Antibody side chains at the surface of TfoX

The target is the bacterial competence protein TfoX: MKNLGPKSREWLASVGVHSWDDVARLGVVETYKMVKEAYPEKVTLNMLYGLQAGLLEIPWNELPQDIKDELKRQVEEM

The starting binder is an antibody Fv: VH: DVKLQESGGGLVQPGGSLKLSCAASGFTFSSYAMSWVRQTPEKRLEWVAYISADGGKTYYPDTVKGRFTISRDNAKNTLYLQMNSLKEDTAMYYCARVLTPAVHILAMAVWGAGTTVTVSS VL: DIQMTQSPSSLSASLGGKVTITCKASQDINKYLAWYQHKPGKGPRLLIHYASTLRPGIPSRFSGSGSGRDYSFSISNLEPEDIATYYCLQFYDLYTFGGGTKLEIK

In silico complex, binder last:
């Protein structure tokens, strides 16, 4: 998985996510929940934003704020 | 290889109906929102229908609302466009996939080569 | 409904030159704008998304910029393969394409 650090790749792999196609198939919110459940003290909202930015092929610091806000809202609805 | 292939175009009389199909391969079809876009004889591109990945949300511009129905069969990796009450709808029709799954409507990144619909008496 | 005004409708330019195409939105679209290249017999090709982000594999001689209502697209070092029609697309509120710009190389 390009553009992810080795720890993020390790955490994703531990829940069965090995590629951007896996993230696309599961969805960003669901992928985040799986990794957050496995590593609750390590995984932050930056992982959520990084997953979406990675699928969009943009730098994570260029992810539009309204997309960040909607991602956060969907995660918090649970 | 990610691929979209449209079919079902042809010649149809005004007031007639036609159903287009789009076969998808090379990606997880059920994860992506899809659209139909047409190019008119005047070379304008017009979006005509959108469907969410699970099929639960659809959108249409006013020009086709009530006449066109987008649908999908995720088990068959196929997108459809039912076109009824055809009138000024002559165009090349493209099947298109959004760039990626996201919480927001996105630009379309993967397109088929198109299928031609001609409405003529 | 968001209207997109694309200018010019046609261009003629020399090989190696530079062209600029503009799109103006009827309201602020927050950089939710894409640029497409369309050649006969093929589906449109996404060149730029989010106003300025070049897609992987697209040559760097293509560029985009803008914000708010006003957006620009440029091709430098024009090559024969750039003969095409170019379209902007807003995706802030559903979809609206600009009217297109037919580029010819003289």
């Amino acid at each position: 998985m390009k553009n992810l650090g080795p720890k993020s790749r390790e955490w994703l792999a531990s829940v069965g996510v090995h590629s951007w196609d896996d993230v696309a198939r599961l969805g960003v919110v669901e992928t985040y929940k799986m990794v957050k459940e496995a590593y609750p003290e390590k995984v932050t909202l930056n992982m959520l934003y990084g997953l979406q930015a990675g699928l969009l092929e943009i730098p994570w610091n260029e992810l539009p704020q309204d997309i960040k806000d909607e991602l956060k809202r969907q995660v918090e609805e649970m | 290889d990610v691929k979209l292939q449209e079919s079902g175009g042809g010649l149809v009389q005004p007031g007639g109906s036609l159903k287009l199909s789009c076969a998808a391969s090379g990606f997880t079809f059920s994860s992506y929102a899809m659209s139909w876009v047409r190019q008119t004889p005047e070379k304008r591109l017009e979006w005509v229908a959108y469907i969410s990945a699970d099929g639960g949300k659809t959108y249409y511009p006013d020009t086709v609302k009530g006449r066109f129905t987008i649908s999908r069969d995720n088990a068959k990796n196929t997108l459809y466009l039912q076109m009824n009450s055809l009138k000024e709808d002559t165009a090349m029709y493209y099947c298109a996939r959004v760039l990626t799954p996201a919480v927001h409507i996105l630009a379309m990144a993967v397109w088929g080569a198109g299928t031609t619909v001609t409405v003529s008496s | 409904d968001i209207q997109m005004t694309q200018s010019p409708s046609s261009l003629s330019a020399s090989l190696g030159g530079k062209v600029t195409i503009t799109c103006k939105a009827s309201q602020d679209i927050n950089k939710y704008l894409a640029w497409y290249q369309h050649k006969p017999g093929k589906g449109p090709r996404l060149l730029i998304h989010y106003a300025s982000t070049l897609r992987p594999g697209i040559p760097s001689r293509f560029s985009g910029s803008g914000s708010g209502r006003d957006y620009s697209f440029s091709i430098s070092n024009l090559e024969p393969e750039d003969i095409a029609t170019y379209y902007c697309l807003q995706f802030y509120d559903l979809y609206t394409f600009g009217g297109g710009t037919k580029l010819e190389i003289k």

Binder residues carry H: or L: for the heavy or light chain, and target residues have no prefix. Numbering runs sequentially along each chain.

The site is mostly helical. It combines hydrophobic residues, including Ala24, Leu56, Ile58, Pro64, Ile67 and Leu71, with polar Gln52 and Gln74, basic Arg25, and acidic Asp21, Glu57, Glu62, Asp66 and Glu70. All structures and binding outcomes here are computed, not measured.

Problem: What verdict would you give H:p.Ser31Glu, in CDR-H1, for binding the target?

Solution: Unfavourable; predicted binding goes down. The serine hydrogen-bonds to the backbone of Ala24. With glutamate the complex cannot be placed reliably, so contacts offer no explanation. The starting design remains the current lead.

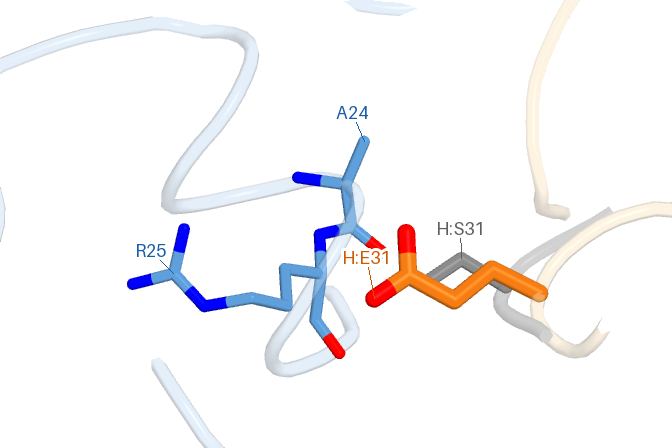
H:p.Ser31Glu is shown with the old side chain gray, the new one orange, and target residues Ala24 and Arg25 blue. In every panel, a dashed line is a polar contact in that particular model; the description keeps to bonds found in a majority of the models.

Problem: Does L:p.Tyr50Phe, in CDR-L2, give better affinity than the current lead has?

Solution: Yes, better predicted affinity. The ring keeps Leu56 and Pro64 and adds Ile67, suggesting that this hydrophobic patch prefers it without a hydroxyl. Nearby, L:His49 meets Ile58 and L:Thr53 hydrogen-bonds to Glu62, while H:Val103 trades Gln74 for Ile67. The swap is kept.

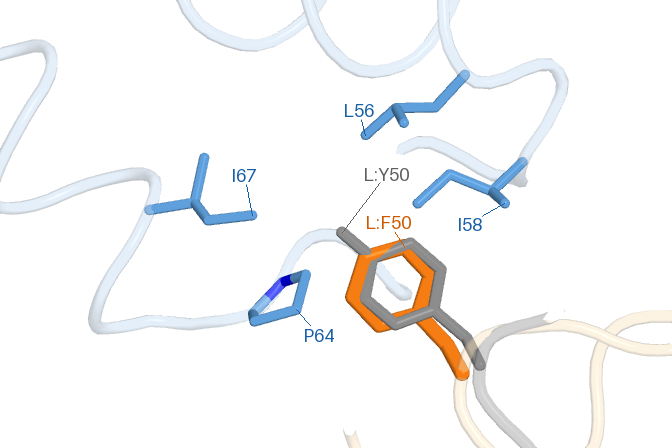
L:p.Tyr50Phe appears with Leu56, Ile58, Pro64 and Ile67.

Problem: Does the L:p.Phe50Val candidate outperform the current lead at binding?

Solution: No, it is predicted to underperform. Phenylalanine rests against Leu56, Pro64 and Ile67, whereas valine only grazes Glu62 and Pro64, and L:His49 loses Ile58. Valine is hydrophobic but probably too short, and phenylalanine stays.

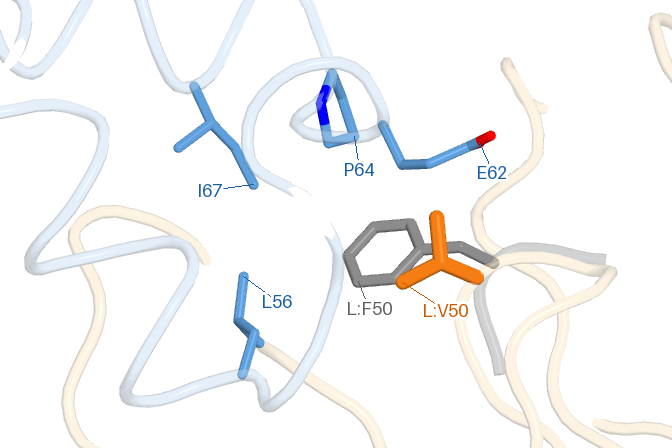
L:p.Phe50Val appears with Leu56, Glu62, Pro64 and Ile67.

Problem: What does H:p.Thr28Ser, in CDR-H1, do to affinity?

Solution: It leaves predicted affinity about the same. Removing the methyl group loosens contact with Arg25, while H:Tyr32 gains contact with Ala24, perhaps compensating. The current lead keeps threonine.

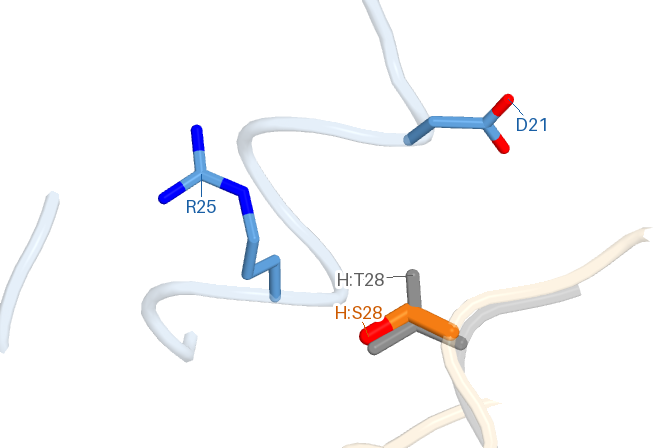
H:p.Thr28Ser is drawn beside Asp21 and Arg25.

Problem: Would the antibody bind better or worse after H:p.Thr100Lys, in CDR-H3?

Solution: Worse, by prediction. Threonine lies against Leu55 and Leu56, but lysine reaches Ala24 instead. Despite new light-chain contacts, H:Pro101 loses Ala24 and its backbone hydrogen bond to Gln52, and H:His104 loses Ile67. The long, charged side chain seems to unsettle the loop and is dropped.

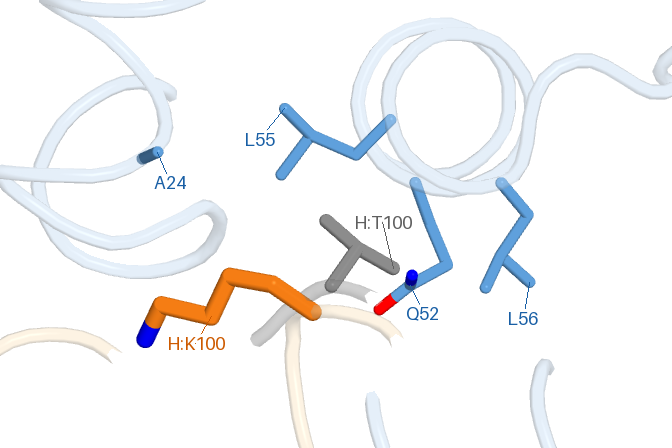
H:p.Thr100Lys appears with Ala24, Gln52, Leu55 and Leu56.

Problem: What verdict would you give H:p.Ser31Ala, H:p.Pro101Asn and H:p.Ala102Pro together?

Solution: Very favourable; predicted binding rises greatly. H:Ala31 settles against Ala24, which the serine by now only brushes. H:Asn101 gives up the old proline's Ala24 contact and Gln52 hydrogen bond. Where H:Ala102 merely skims Gln52, H:Pro102 meets Leu71 and hydrogen-bonds through its backbone to Gln74. H:Thr28 also gains hydrogen bonds to Asp21 and H:Tyr32 meets Ala24, though H:Thr100 loses Leu56. Moving the proline may shape CDR-H3 to fit, but no single swap can take the credit. All three enter the current lead.

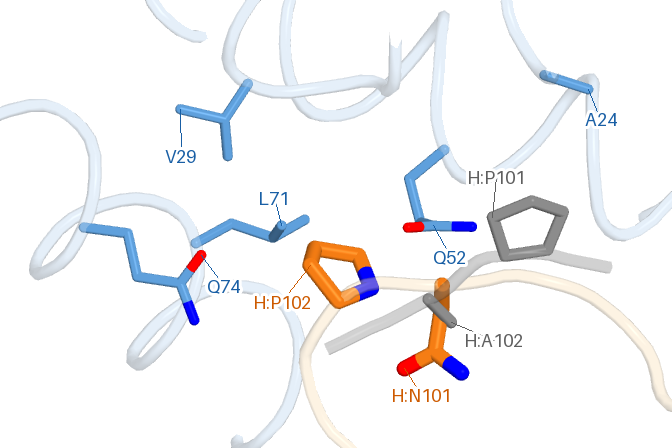
H:p.Ala102Pro and H:p.Pro101Asn appear with Ala24, Gln52, Leu71 and Gln74.

Problem: Do H:p.Tyr32Met, H:p.His104Phe and L:p.Pro56Lys give better affinity than the current lead has?

Solution: No, far poorer predicted affinity. In CDR-H1, methionine scarcely reaches the tyrosine's partner Ala24, and H:Ala31 loses it too. H:Phe104 keeps Ile67 and touches Asp66 but cannot make histidine's hydrogen bond to it. L:Lys56 stays on Glu57, adding hydrogen bonds to its backbone and to Asn3. The heavy-chain losses may outweigh these gains, and the candidate is set aside.

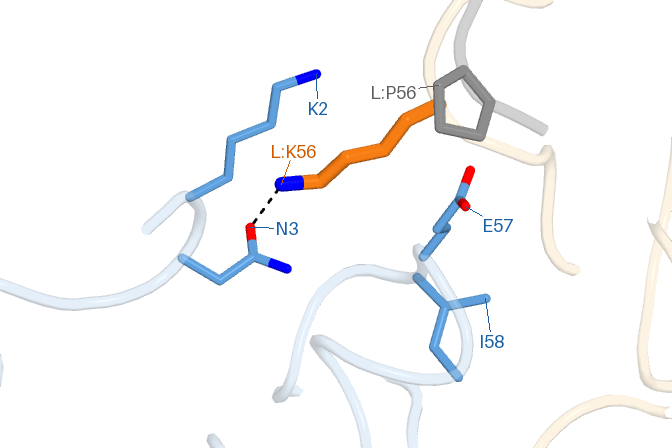
L:p.Pro56Lys is drawn with Lys2, Asn3, Glu57 and Ile58.

Problem: Does the L:p.Phe50Tyr candidate outperform the current lead?

Solution: No, its modelled binding is far weaker. Tyrosine keeps Pro64 but loses Leu56, Ile58 and Ile67. CDR-H3 loosens too: H:Pro102 loses its Gln74 bond, H:Val103 loses Leu71 and H:His104 loses Ile67. Burying a hydroxyl here again looks costly, and phenylalanine stays.

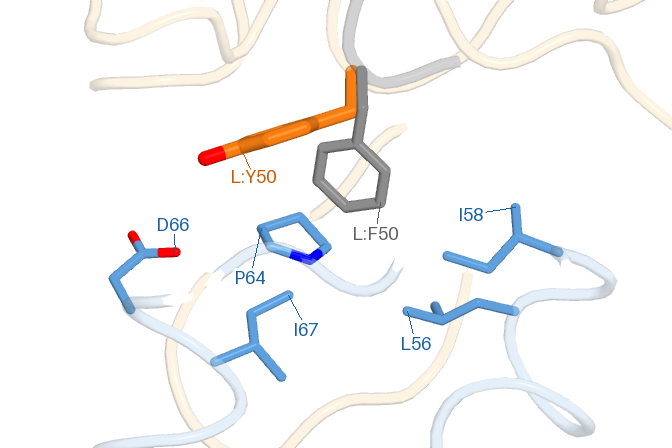
L:p.Phe50Tyr appears with Leu56, Ile58, Pro64 and Ile67.

Problem: What do H:p.Ala31Ser, H:p.Pro102Gly and L:p.Leu94Gly do to affinity?

Solution: They sharply reduce predicted affinity. In the current lead, H:Ala31 touches Ala24, H:Pro102 holds Leu71 and Gln74, and L:Leu94, in CDR-L3, has no stable target contact. The candidate has no dependable modelled arrangement, so blaming glycine's flexibility is only a guess. None of the swaps is kept.

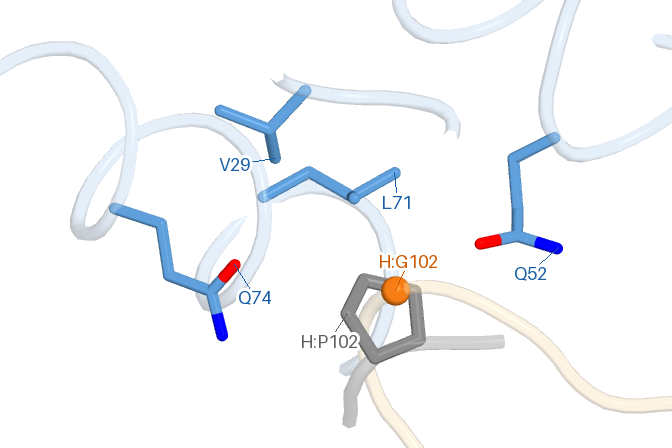
H:p.Pro102Gly appears with Val29, Gln52, Leu71 and Gln74.

Problem: Would the antibody bind better or worse after H:p.His104Arg, in CDR-H3?

Solution: Better, by prediction. Arginine keeps Ile67 but gives up the hydrogen bond to Asp66, while H:Pro102 gains Val28 and L:Tyr32 gains Ile67. Positive charge may suit the acidic Asp66 and Glu70 nearby, although no salt bridge appears. This becomes the current lead.

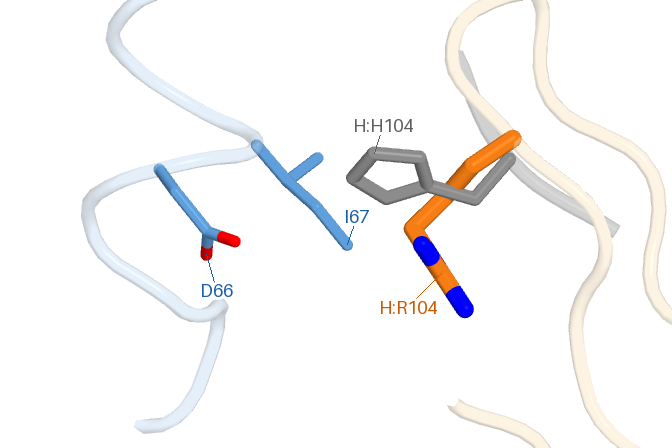
H:p.His104Arg is drawn beside Asp66 and Ile67.

Problem: What verdict would you give H:p.Tyr32Ser, in CDR-H1?

Solution: Unfavourable; computed binding goes down. Tyrosine leans on Ala24, whereas serine makes no lasting contact, probably for lack of reach. H:Thr28 also loses its backbone bond to Asp21, and L:Arg55 its packing against Glu57. Tyrosine stays.

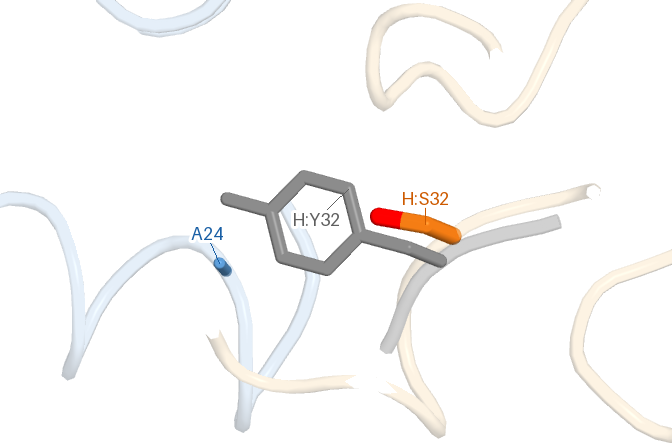
H:p.Tyr32Ser is drawn beside Ala24.

Problem: Does H:p.Pro102Ile, in CDR-H3, give better affinity than the current lead has?

Solution: No, much poorer predicted affinity. Isoleucine keeps Val28 and adds Gly27 but loses Leu71 and the Gln74 bond, and L:Tyr32 leaves Ile67. Proline's constrained backbone seems to supply something that hydrophobic bulk cannot. The swap is dropped.

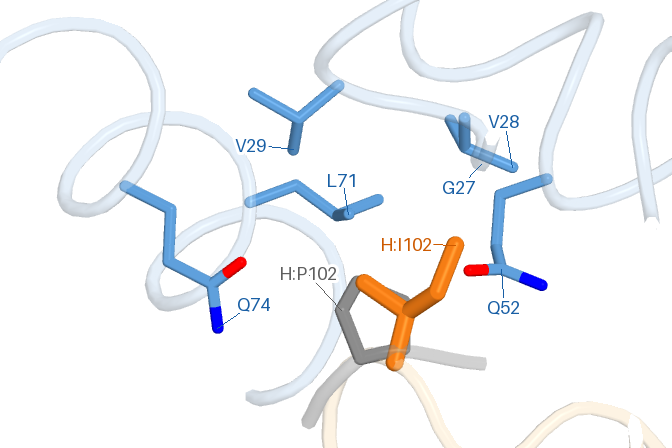
H:p.Pro102Ile appears with Gly27, Val28, Leu71 and Gln74.

Problem: Does a candidate with H:p.Phe27Lys, H:p.Thr28Trp and H:p.Ala31Asn outperform the current lead?

Solution: No, it is expected to bind less well. Lysine loses phenylalanine's faint touch on Asp21, and tryptophan loses threonine's Asp21 hydrogen bonds and Arg25 contact. Asparagine keeps Ala24 and adds Arg25. The missing bonds are a plausible cause, but these CDR-H1 swaps cannot be judged separately. None is kept.

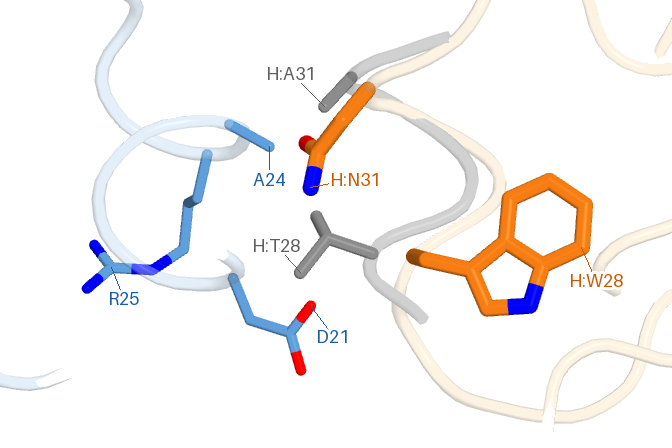
H:p.Ala31Asn and H:p.Thr28Trp appear with Asp21, Ala24 and Arg25.

Problem: What does H:p.Thr100Ser do to affinity?

Solution: It leaves computed affinity essentially alone. Serine loses threonine's contact with Leu55 but preserves the backbone hydrogen bond this position now makes to Gln52. The methyl group appears dispensable, though the current lead retains threonine.

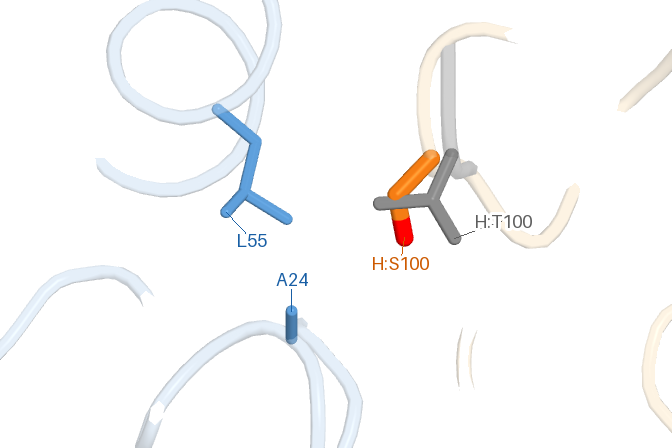
H:p.Thr100Ser is drawn beside Ala24 and Leu55.

Problem: Would the antibody bind better or worse after H:p.Ala31Val?

Solution: Worse, as modelled. Valine keeps Ala24 and adds Arg25, so the contacts do not explain the decline. A branched side chain may fit awkwardly this close to the helix. Alanine stays.

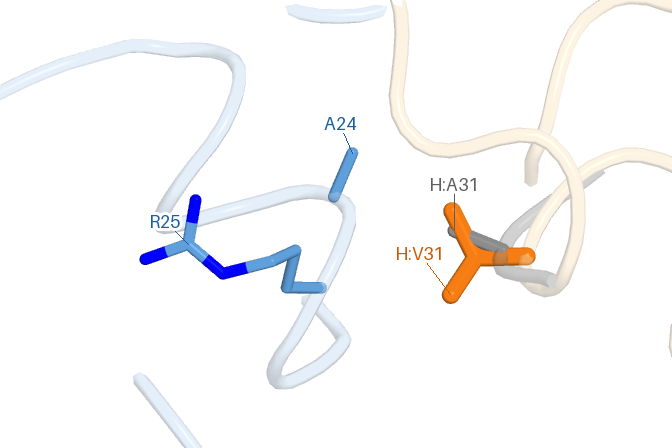
H:p.Ala31Val is drawn beside Ala24 and Arg25.

Problem: What verdict would you give H:p.Arg104Leu?

Solution: Very unfavourable; predicted binding falls steeply. Leucine touches Ile67 as arginine does, but H:Pro102 loses Val28 and its Gln74 bond, and H:Val103 loses Ile67. H:Asn101 gains a hydrogen bond to Gln52, apparently too little to compensate. Arginine may help seat the whole loop, and it stays.

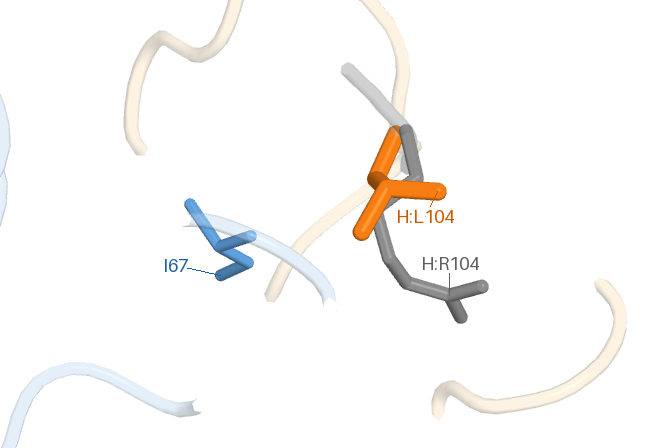
H:p.Arg104Leu is drawn beside Ile67.

Problem: Do H:p.Tyr32Lys, H:p.Pro102Leu and L:p.Thr53Val give better affinity than the current lead has?

Solution: No, far poorer predicted affinity. Lysine loses Ala24. Leucine gives up Leu71 and Gln74 and only skims Gly27, Val28, Val29 and Gln52. Valine keeps Ile58 and Glu62 but lacks the hydroxyl that bonds to Glu62. The H:Thr28 backbone bond to Asp21 and L:Arg55 packing against Glu57 also go. Any of the swaps could contribute, and none is kept.

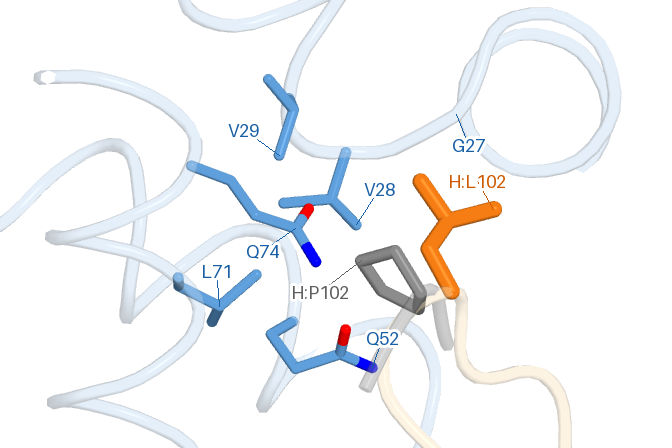
H:p.Pro102Leu appears with Gly27, Val28, Val29 and Gln52.

The best design overall carries L:p.Tyr50Phe, H:p.Ser31Ala, H:p.Pro101Asn, H:p.Ala102Pro and H:p.His104Arg. It is predicted to bind far better than the start, through a confidently modelled interface.

Its sequence is: VH: DVKLQESGGGLVQPGGSLKLSCAASGFTFSAYAMSWVRQTPEKRLEWVAYISADGGKTYYPDTVKGRFTISRDNAKNTLYLQMNSLKEDTAMYYCARVLTNPVRILAMAVWGAGTTVTVSS VL: DIQMTQSPSSLSASLGGKVTITCKASQDINKYLAWYQHKPGKGPRLLIHFASTLRPGIPSRFSGSGSGRDYSFSISNLEPEDIATYYCLQFYDLYTFGGGTKLEIK

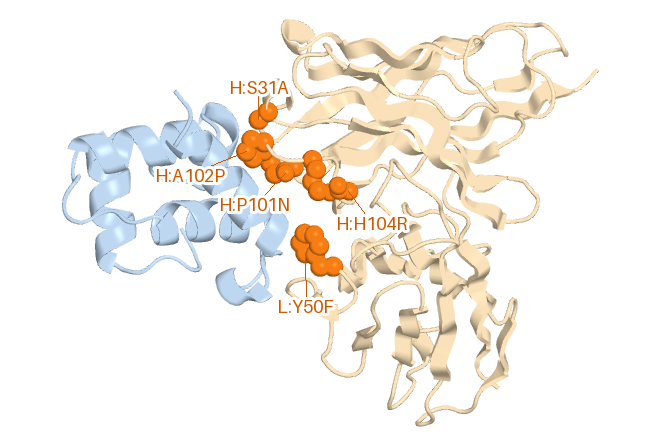
The final complex shows the target in pale blue, the binder in pale orange and the changed side chains as orange spheres.

What, then, does TfoX want from a binder? On the light chain, the predictions favour L:Phe50, an aromatic ring without a hydroxyl, over Leu56, Ile58, Pro64 and Ile67. Polar contacts surround it, though none is tested alone: L:Tyr32 with Asp66, L:Thr53 with Glu62, and a salt bridge from L:Arg55 to Glu57.

In CDR-H3, they favour a small threonine or serine at H:100, rigid H:Pro102 against Val28 and Leu71, and long, basic H:Arg104 on Ile67, with H:Leu99, H:Val103 and H:Leu106 adding hydrophobic contact. In CDR-H1, they favour threonine or serine at H:28 near Asp21, with compact H:Ala31 and aromatic H:Tyr32 against Ala24.

The predictions argue against tyrosine or valine at L:50, larger residues at H:31, serine at H:32, lysine at H:100, leucine at H:104 and replacing H:Pro102. A swap that keeps or adds contacts can still lower predicted affinity, so check what happens to its neighbours too.